A minibinder for TsaE

Our target was TsaE from Chloroflexota, a protein involved in making the threonylcarbamoyladenosine modification of tRNA. The site on it combined an exposed stretch of backbone, a hydrophobic patch and a cluster of charged side chains.

The target sequence: MSEISLTYLSRSPAQTEQIGARLGALLQTGDVLCLIGDLGAGKTAFARGVAAGWGSTTPVTSPTFVLIHEHQRVTDTTRLQHLDAYRLERLEDAVMLGLEDIFAGANVVIIEWADRIAPLLPEDRLWIEFAHVPEDDQARQLILSAYGQRSTALLKALKEALHL

The starting binder, 77 residues long: GPLPASVRVLLNSATKILYIKTRDEDISVDKLLEYAVDFVEENLEDLKEVKKVNLAFDGKLVKKYEYEEVLELVRAR

A model of the two together, with the target as the first chain:
């Protein structure tokens, strides 16, 4: 059950990156962000923002065969693991590729197309749905739903940071 | 050369393991290794941090190589 939610209207890709960055600055080890939405719905722009706000010093682009893109920052040894599950054909592939290890380590995890690996997701996660707005090609609607005690606290902190 | 559509390449950059996988039962392990060697040869710059190369069929690992073993095969060509 979702304990709280936030609906946010982004009016541009830059605003999508900006809310991502505000969230990124609040992340702690163990946080899991699940991004769901169609191609072009803003997931990657958001994830890029999150990595920047978290403090990543790792280049934002990676070759297309990189399934898990690991980010570092200078302040500590925590890693941000950015997974794009679009290319996963079967759930057992996720196990074979060692994806469950990212949840057990000292990591922050961002997952695009997270619904494709739903059985592997931790109960405590922030679920973020992205949708196009029919009247405005640059606008995106984000619905953030918190599950579990830590993700609820995280979403409350984001609402406070955004003065909502 | 280009890989057959049935052969997929995926890198887990957190573990530094490169996977060459297929579901095509007609591809032999030796042939899958040839595809892995081709891929490594064509992508050396992007694979500098890789430690291991694993071959997989239908979600199951069938061979594991140290990256240097695959590089030796590249050099032998």

The binder's first strand and the following loop ran along target Phe65 to Ile68, and its first helix covered Phe65. Its sheet lay against target Met96 and Leu97, beside the charged Glu89, Arg90 and Asp93. All structures and effects on binding here came from a prediction model, and none was measured in a laboratory. Each variant was built on and compared with the best design so far, which I'll call the baseline.

1. We began with leucine 11 to isoleucine, asparagine 12 to tyrosine and arginine 23 to histidine. In the binder, Leu11 had paired its backbone with target Phe65 and Leu67, Asn12 had hydrogen-bonded to the backbone of target Leu97, and Arg23 had formed a salt bridge with target Glu89. The variant ranked far worse. The model could not place it reliably, so no single mutation could be blamed.

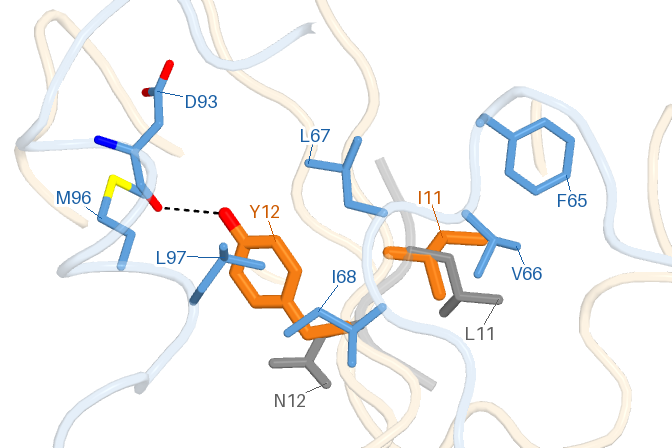
Leucine 11 to isoleucine and asparagine 12 to tyrosine, with old side chains in gray, new ones in orange, and target residues including Phe65, Leu67 and Leu97 in blue. The close-ups each come from a single predicted structure, whose polar contacts are dashed; the description keeps to bonds found in a majority of the models.

2. Arginine 23 to lysine changed a loop residue that paired with target Glu89 but also lay against the similarly charged Arg90. Predicted affinity was essentially unchanged, and the baseline stayed. Lysine kept both the salt bridge and the positive neighbor, which probably left the electrostatic balance as it was.

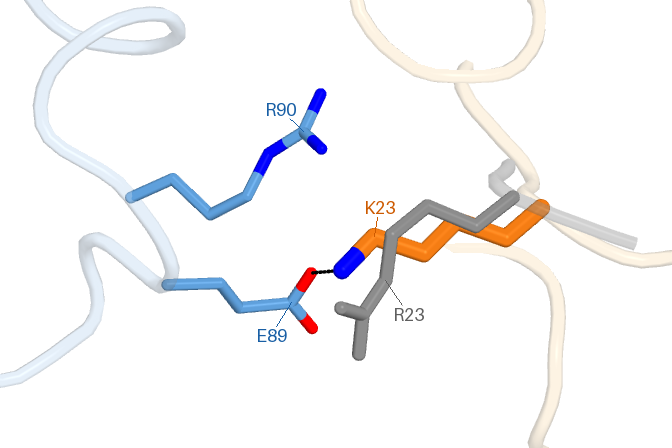
Arginine 23 to lysine, beside target Glu89 and Arg90.

3. Arginine 8 to glutamine, in the first strand, came with arginine 23 to tyrosine. Both arginines had formed salt bridges with target Glu89. The pair was predicted to improve binding and entered the baseline. Gln8 hydrogen-bonded to the backbone of target Arg87, while Tyr23 lay against target Glu89, Arg90 and Asp93 and hydrogen-bonded to the aspartate. These bonds, and less positive charge near Arg90, may have outweighed the lost salt bridges, though the two mutations' shares could not be separated.

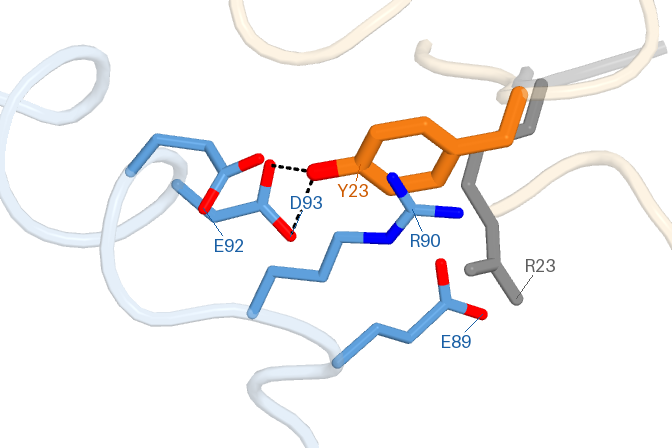
Arginine 23 to tyrosine, with target Glu89, Arg90 and Asp93.

4. Next came glutamine 8 to tyrosine, at the residue that touched target Glu89 and bonded to the Arg87 backbone. Predicted affinity decreased sharply. Tyrosine still touched Glu89, but the hydrogen bond was gone, as was the salt bridge from binder Lys21 to Glu89. The ring seemed a poor fit for this polar network.

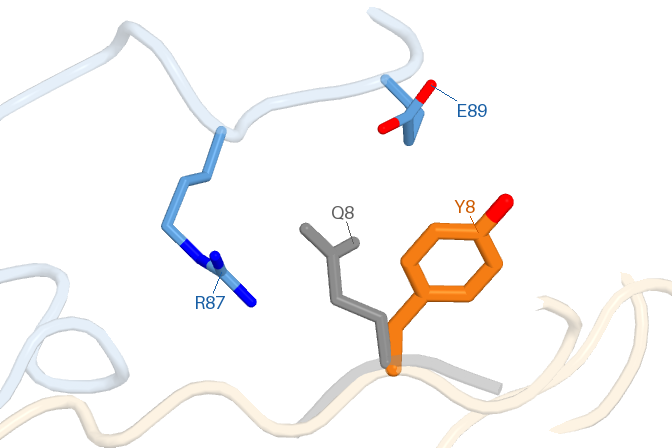
Glutamine 8 to tyrosine, near target Arg87 and Glu89.

5. Glycine 59 to leucine added a side chain to a loop that had only grazed target Glu92, Asp93 and Met96. This was a poorer predicted binder. Leucine reached target Arg90, Glu92 and Asp93, but binder Lys21 and Tyr23 both lost interactions with Glu89. A greasy group among these charges probably disturbed better partners.

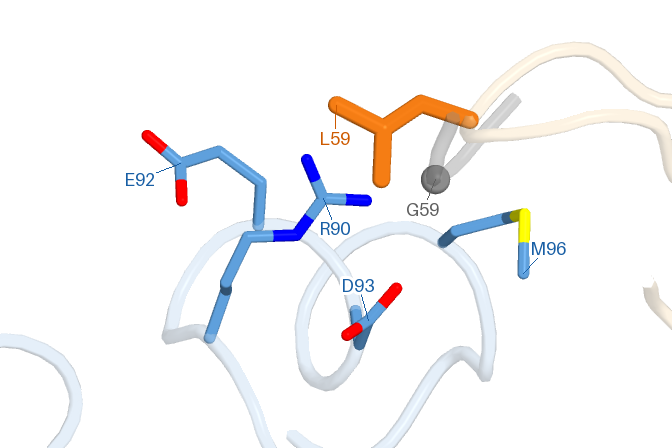
Glycine 59 to leucine, with target Arg90, Glu92, Asp93 and Met96.

6. Asparagine 12 to leucine replaced the first-strand amide that rested on target Ile68 and bonded to the Leu97 backbone. The variant ranked worse. Leucine touched target Leu67, Ile68 and Leu97, but its side chain could form no hydrogen bond, and neighboring bonds from binder Leu11 and Ser13 were also lost. The asparagine apparently helped hold this segment in place.

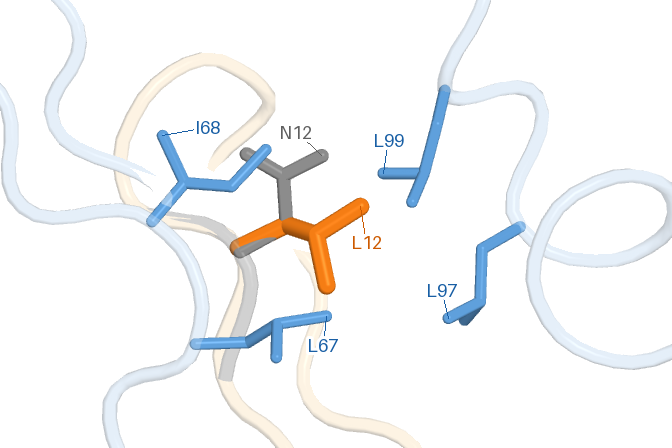
Asparagine 12 to leucine, among target Leu67, Ile68 and Leu97.

7. Glutamine 8 to tyrosine was then combined with asparagine 12 to methionine and serine 13 to histidine. All three original side chains had hydrogen-bonded to the target's backbone, the serine at Ile68 and Glu70. By the model, this variant was far less likely to bind. No dependable arrangement emerged, although removing several polar anchors at once was a plausible cause.

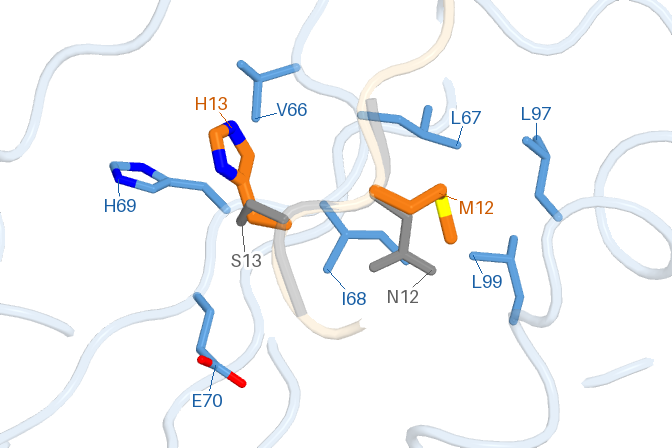
Serine 13 to histidine and asparagine 12 to methionine, laid onto the earlier design's pose near target Ile68, Glu70 and Leu97.

8. Asparagine 12 to tyrosine was paired with alanine 14 to valine. The asparagine had bonded to target Leu97, while the loop alanine had only brushed target Ile68, Glu70 and Gln81. The mutations were predicted to impair binding severely, and the complex was too uncertain to interpret. The outcome fitted a need for Asn12, but the valine might also have contributed.

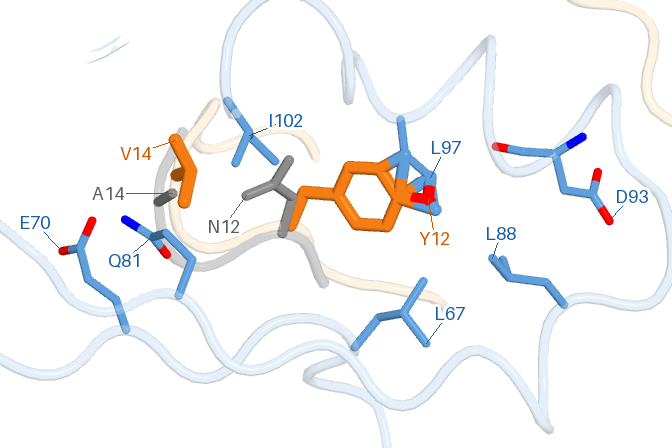
Asparagine 12 to tyrosine and alanine 14 to valine, with target Leu67, Glu70, Gln81 and Leu97.

9. Leucine 10 to tyrosine altered a first-strand residue that sat against target Leu67 and Leu97. Predicted affinity increased, and this became the baseline. Tyrosine kept both contacts, reached target Leu88, and hydrogen-bonded to Asp93 and the backbone of Arg87 and Glu89. Its longer reach probably suited a hydrophobic pocket with a polar rim.

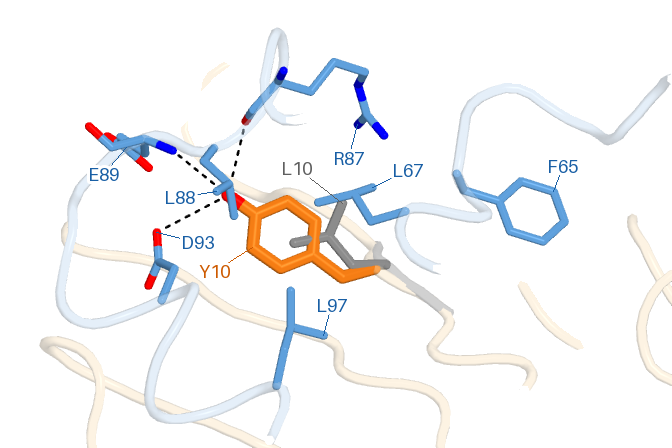
Leucine 10 to tyrosine, among target Leu67, Leu88, Asp93 and Leu97.

10. Valine 9 to alanine, tyrosine 10 to methionine and threonine 15 to serine came together. The valine had touched target Phe65 and bonded through its backbone to Arg87, the tyrosine had made the contacts I just described, and the loop threonine had no lasting partner. The result was a better predicted binder, and all three were carried forward. Met10 lay against target Leu67, Asp93 and Leu97, Ala9 hardly reached Phe65, and Ser15 stayed free, while binder Asn43 now met Phe65. Flexible methionine and smaller alanine may have let the surfaces settle, but the contacts did not clearly explain a gain despite lost hydrogen bonds.

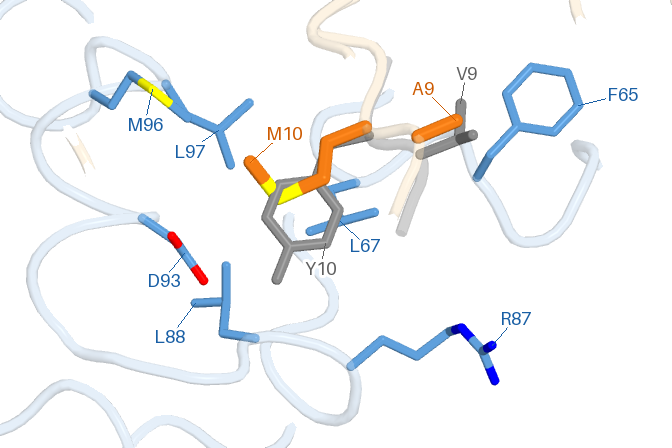
Tyrosine 10 to methionine and valine 9 to alanine, with target Phe65, Leu67, Asp93 and Leu97.

11. Serine 13 to alanine removed the hydroxyl that bonded to the backbone of target Ile68 and Glu70. The mutation was predicted to impair binding. Alanine retained only the backbone pairing with Ile68, which suggested that the hydroxyl itself helped secure this loop.

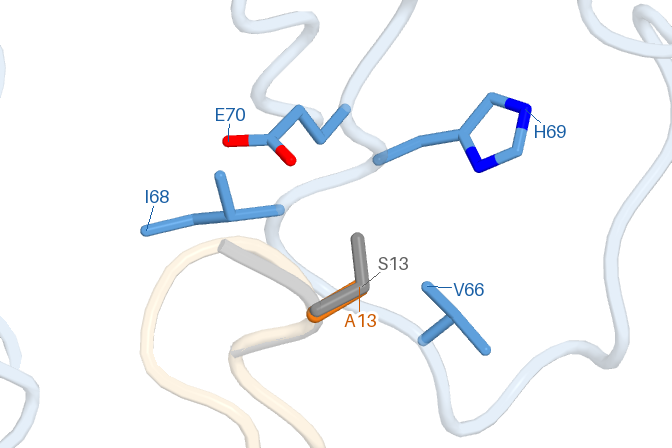
Serine 13 to alanine, beside target Ile68, His69 and Glu70.

12. Aspartate 46 to leucine put a hydrophobic residue where the first helix met target Pro63 and Phe65. It ranked worse than the baseline. Leucine touched the same partners, while farther away binder Gln8 lost its bond to target Arg87, and binder Met10 exchanged Asp93 for Arg87 and Leu88. A small shift of the binder may have been responsible, since the local contacts offered no explanation.

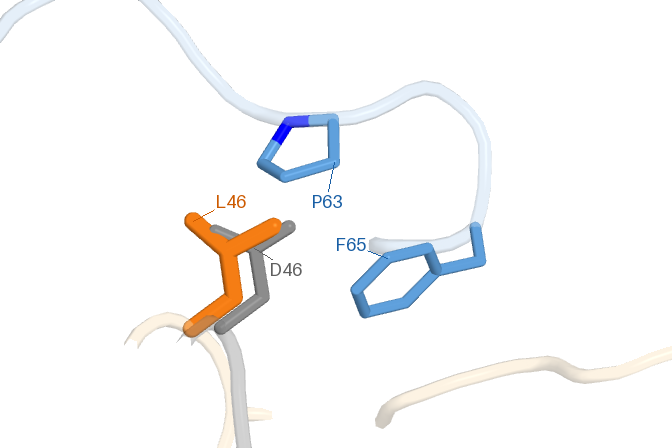
Aspartate 46 to leucine, next to target Pro63 and Phe65.

13. Serine 13 to isoleucine exchanged the hydroxyl bonded to target Ile68 and Glu70 for a branched hydrocarbon. Predicted affinity decreased steeply. Isoleucine reached target Val66, but the hydroxyl's bonds disappeared, along with those from binder Leu11 to Ile68 and binder Gln8 to Arg87. Since alanine had cost less, the extra bulk probably distorted the strand pairing as well.

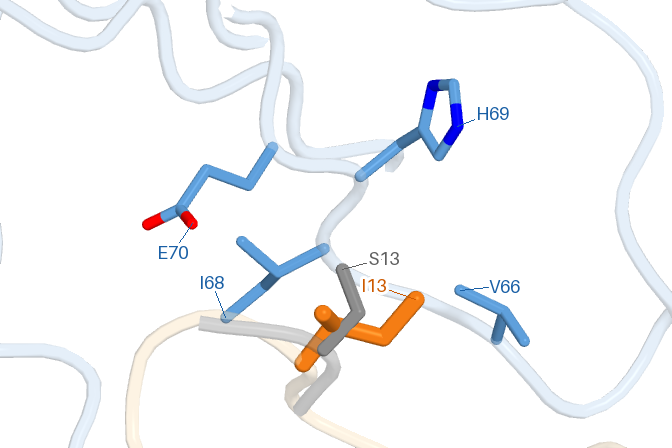
Serine 13 to isoleucine, with target Val66, Ile68 and Glu70.

14. Serine 13 to tryptophan changed that same hydrogen-bonding residue, and asparagine 43 to valine changed one touching target Phe65. The model judged this variant much less likely to bind and found no convincing placement for it. A large ring at position 13 was the likelier cause, given the other mutations there, but the valine was never tested alone.

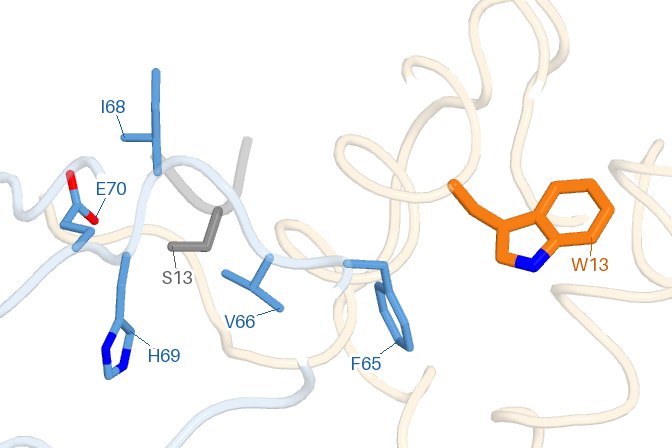
Serine 13 to tryptophan, laid onto the earlier design's pose near target Val66, Ile68 and Glu70.

15. Tyrosine 23 to histidine was joined by leucine 47 to tyrosine. The old tyrosine had lain across target Glu89, Arg90 and Asp93, and the leucine, in the first helix, against target Phe65. This was a far poorer predicted binder. His23 hydrogen-bonded to Arg90 and Asp93 but covered less of the cluster, and Tyr47 made no consistent contact with the target. Lost packing at either site could have accounted for the drop.

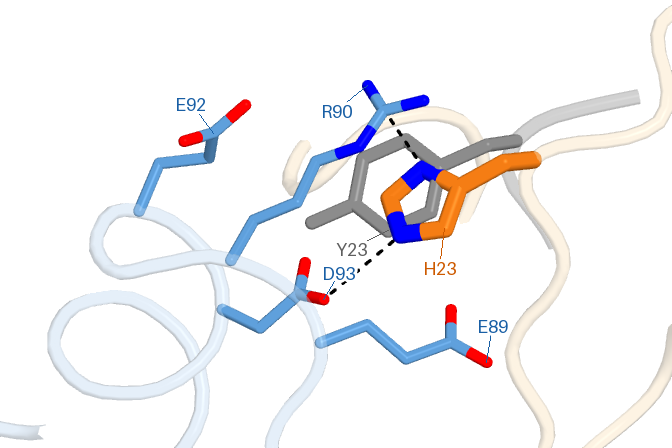
Tyrosine 23 to histidine, with target Glu89, Arg90 and Asp93.

16. Methionine 10 to leucine came with leucine 11 to glutamine. The methionine had touched target Leu67, Asp93 and Leu97, and the leucine had rested on target Phe65 and Val66 while pairing backbones. The variant ranked worse. Both new residues kept those partners, and only binder Asn43's contact with Phe65 was lost, so the contacts explained little. Polar glutamine may have suited that hydrophobic surface less well, or leucine may have filled its pocket less snugly.

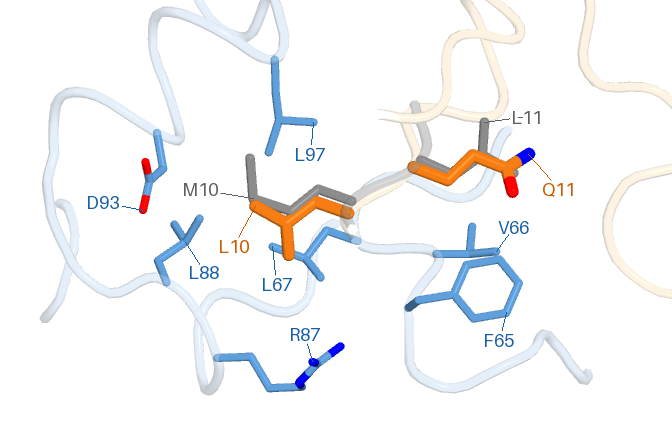
Leucine 11 to glutamine and methionine 10 to leucine, with target Phe65, Val66, Leu67 and Leu97.

The best design overall was variant 10, which ranked far better than the start and had a confidently predicted interface. It differed from the start in carrying Gln8, Ala9, Met10, Ser15 and Tyr23.

Its sequence: GPLPASVQAMLNSASKILYIKTYDEDISVDKLLEYAVDFVEENLEDLKEVKKVNLAFDGKLVKKYEYEEVLELVRAR

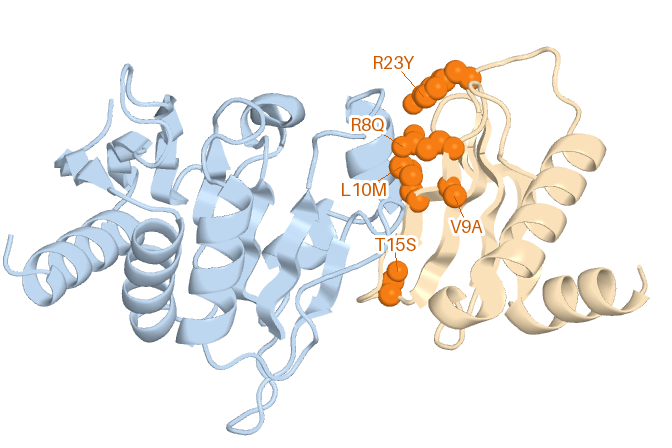
The whole final complex, with the target in pale blue, the binder in pale orange and side chains that differ from the start as orange spheres.

So what did this target want from a binder? The predictions favored a strand paired with the backbone of target Phe65 to Ile68, pinned by polar side chains that also bonded to the target's backbone: Gln8, Asn12 and a small Ser13. At binder position 10, tyrosine outranked leucine, and methionine did best when accompanied by Ala9 and Ser15.

They also favored hydrophobic cover, with binder Leu11, Phe39 and Leu47 around target Phe65, and binder Tyr19, Ala56 and Leu61 around target Met96. At the charged cluster, the preferred design used Lys21 for salt bridges to target Glu89 and Asp93, and a neutral Tyr23 beside target Arg90.

The things to avoid, by the model, were a tyrosine at binder position 8, loss of the amide at 12, loss of the hydroxyl or added bulk at 13, and leucine at 46 or 59. New hydrophobic contacts repeatedly failed to make up for the polar interactions they displaced.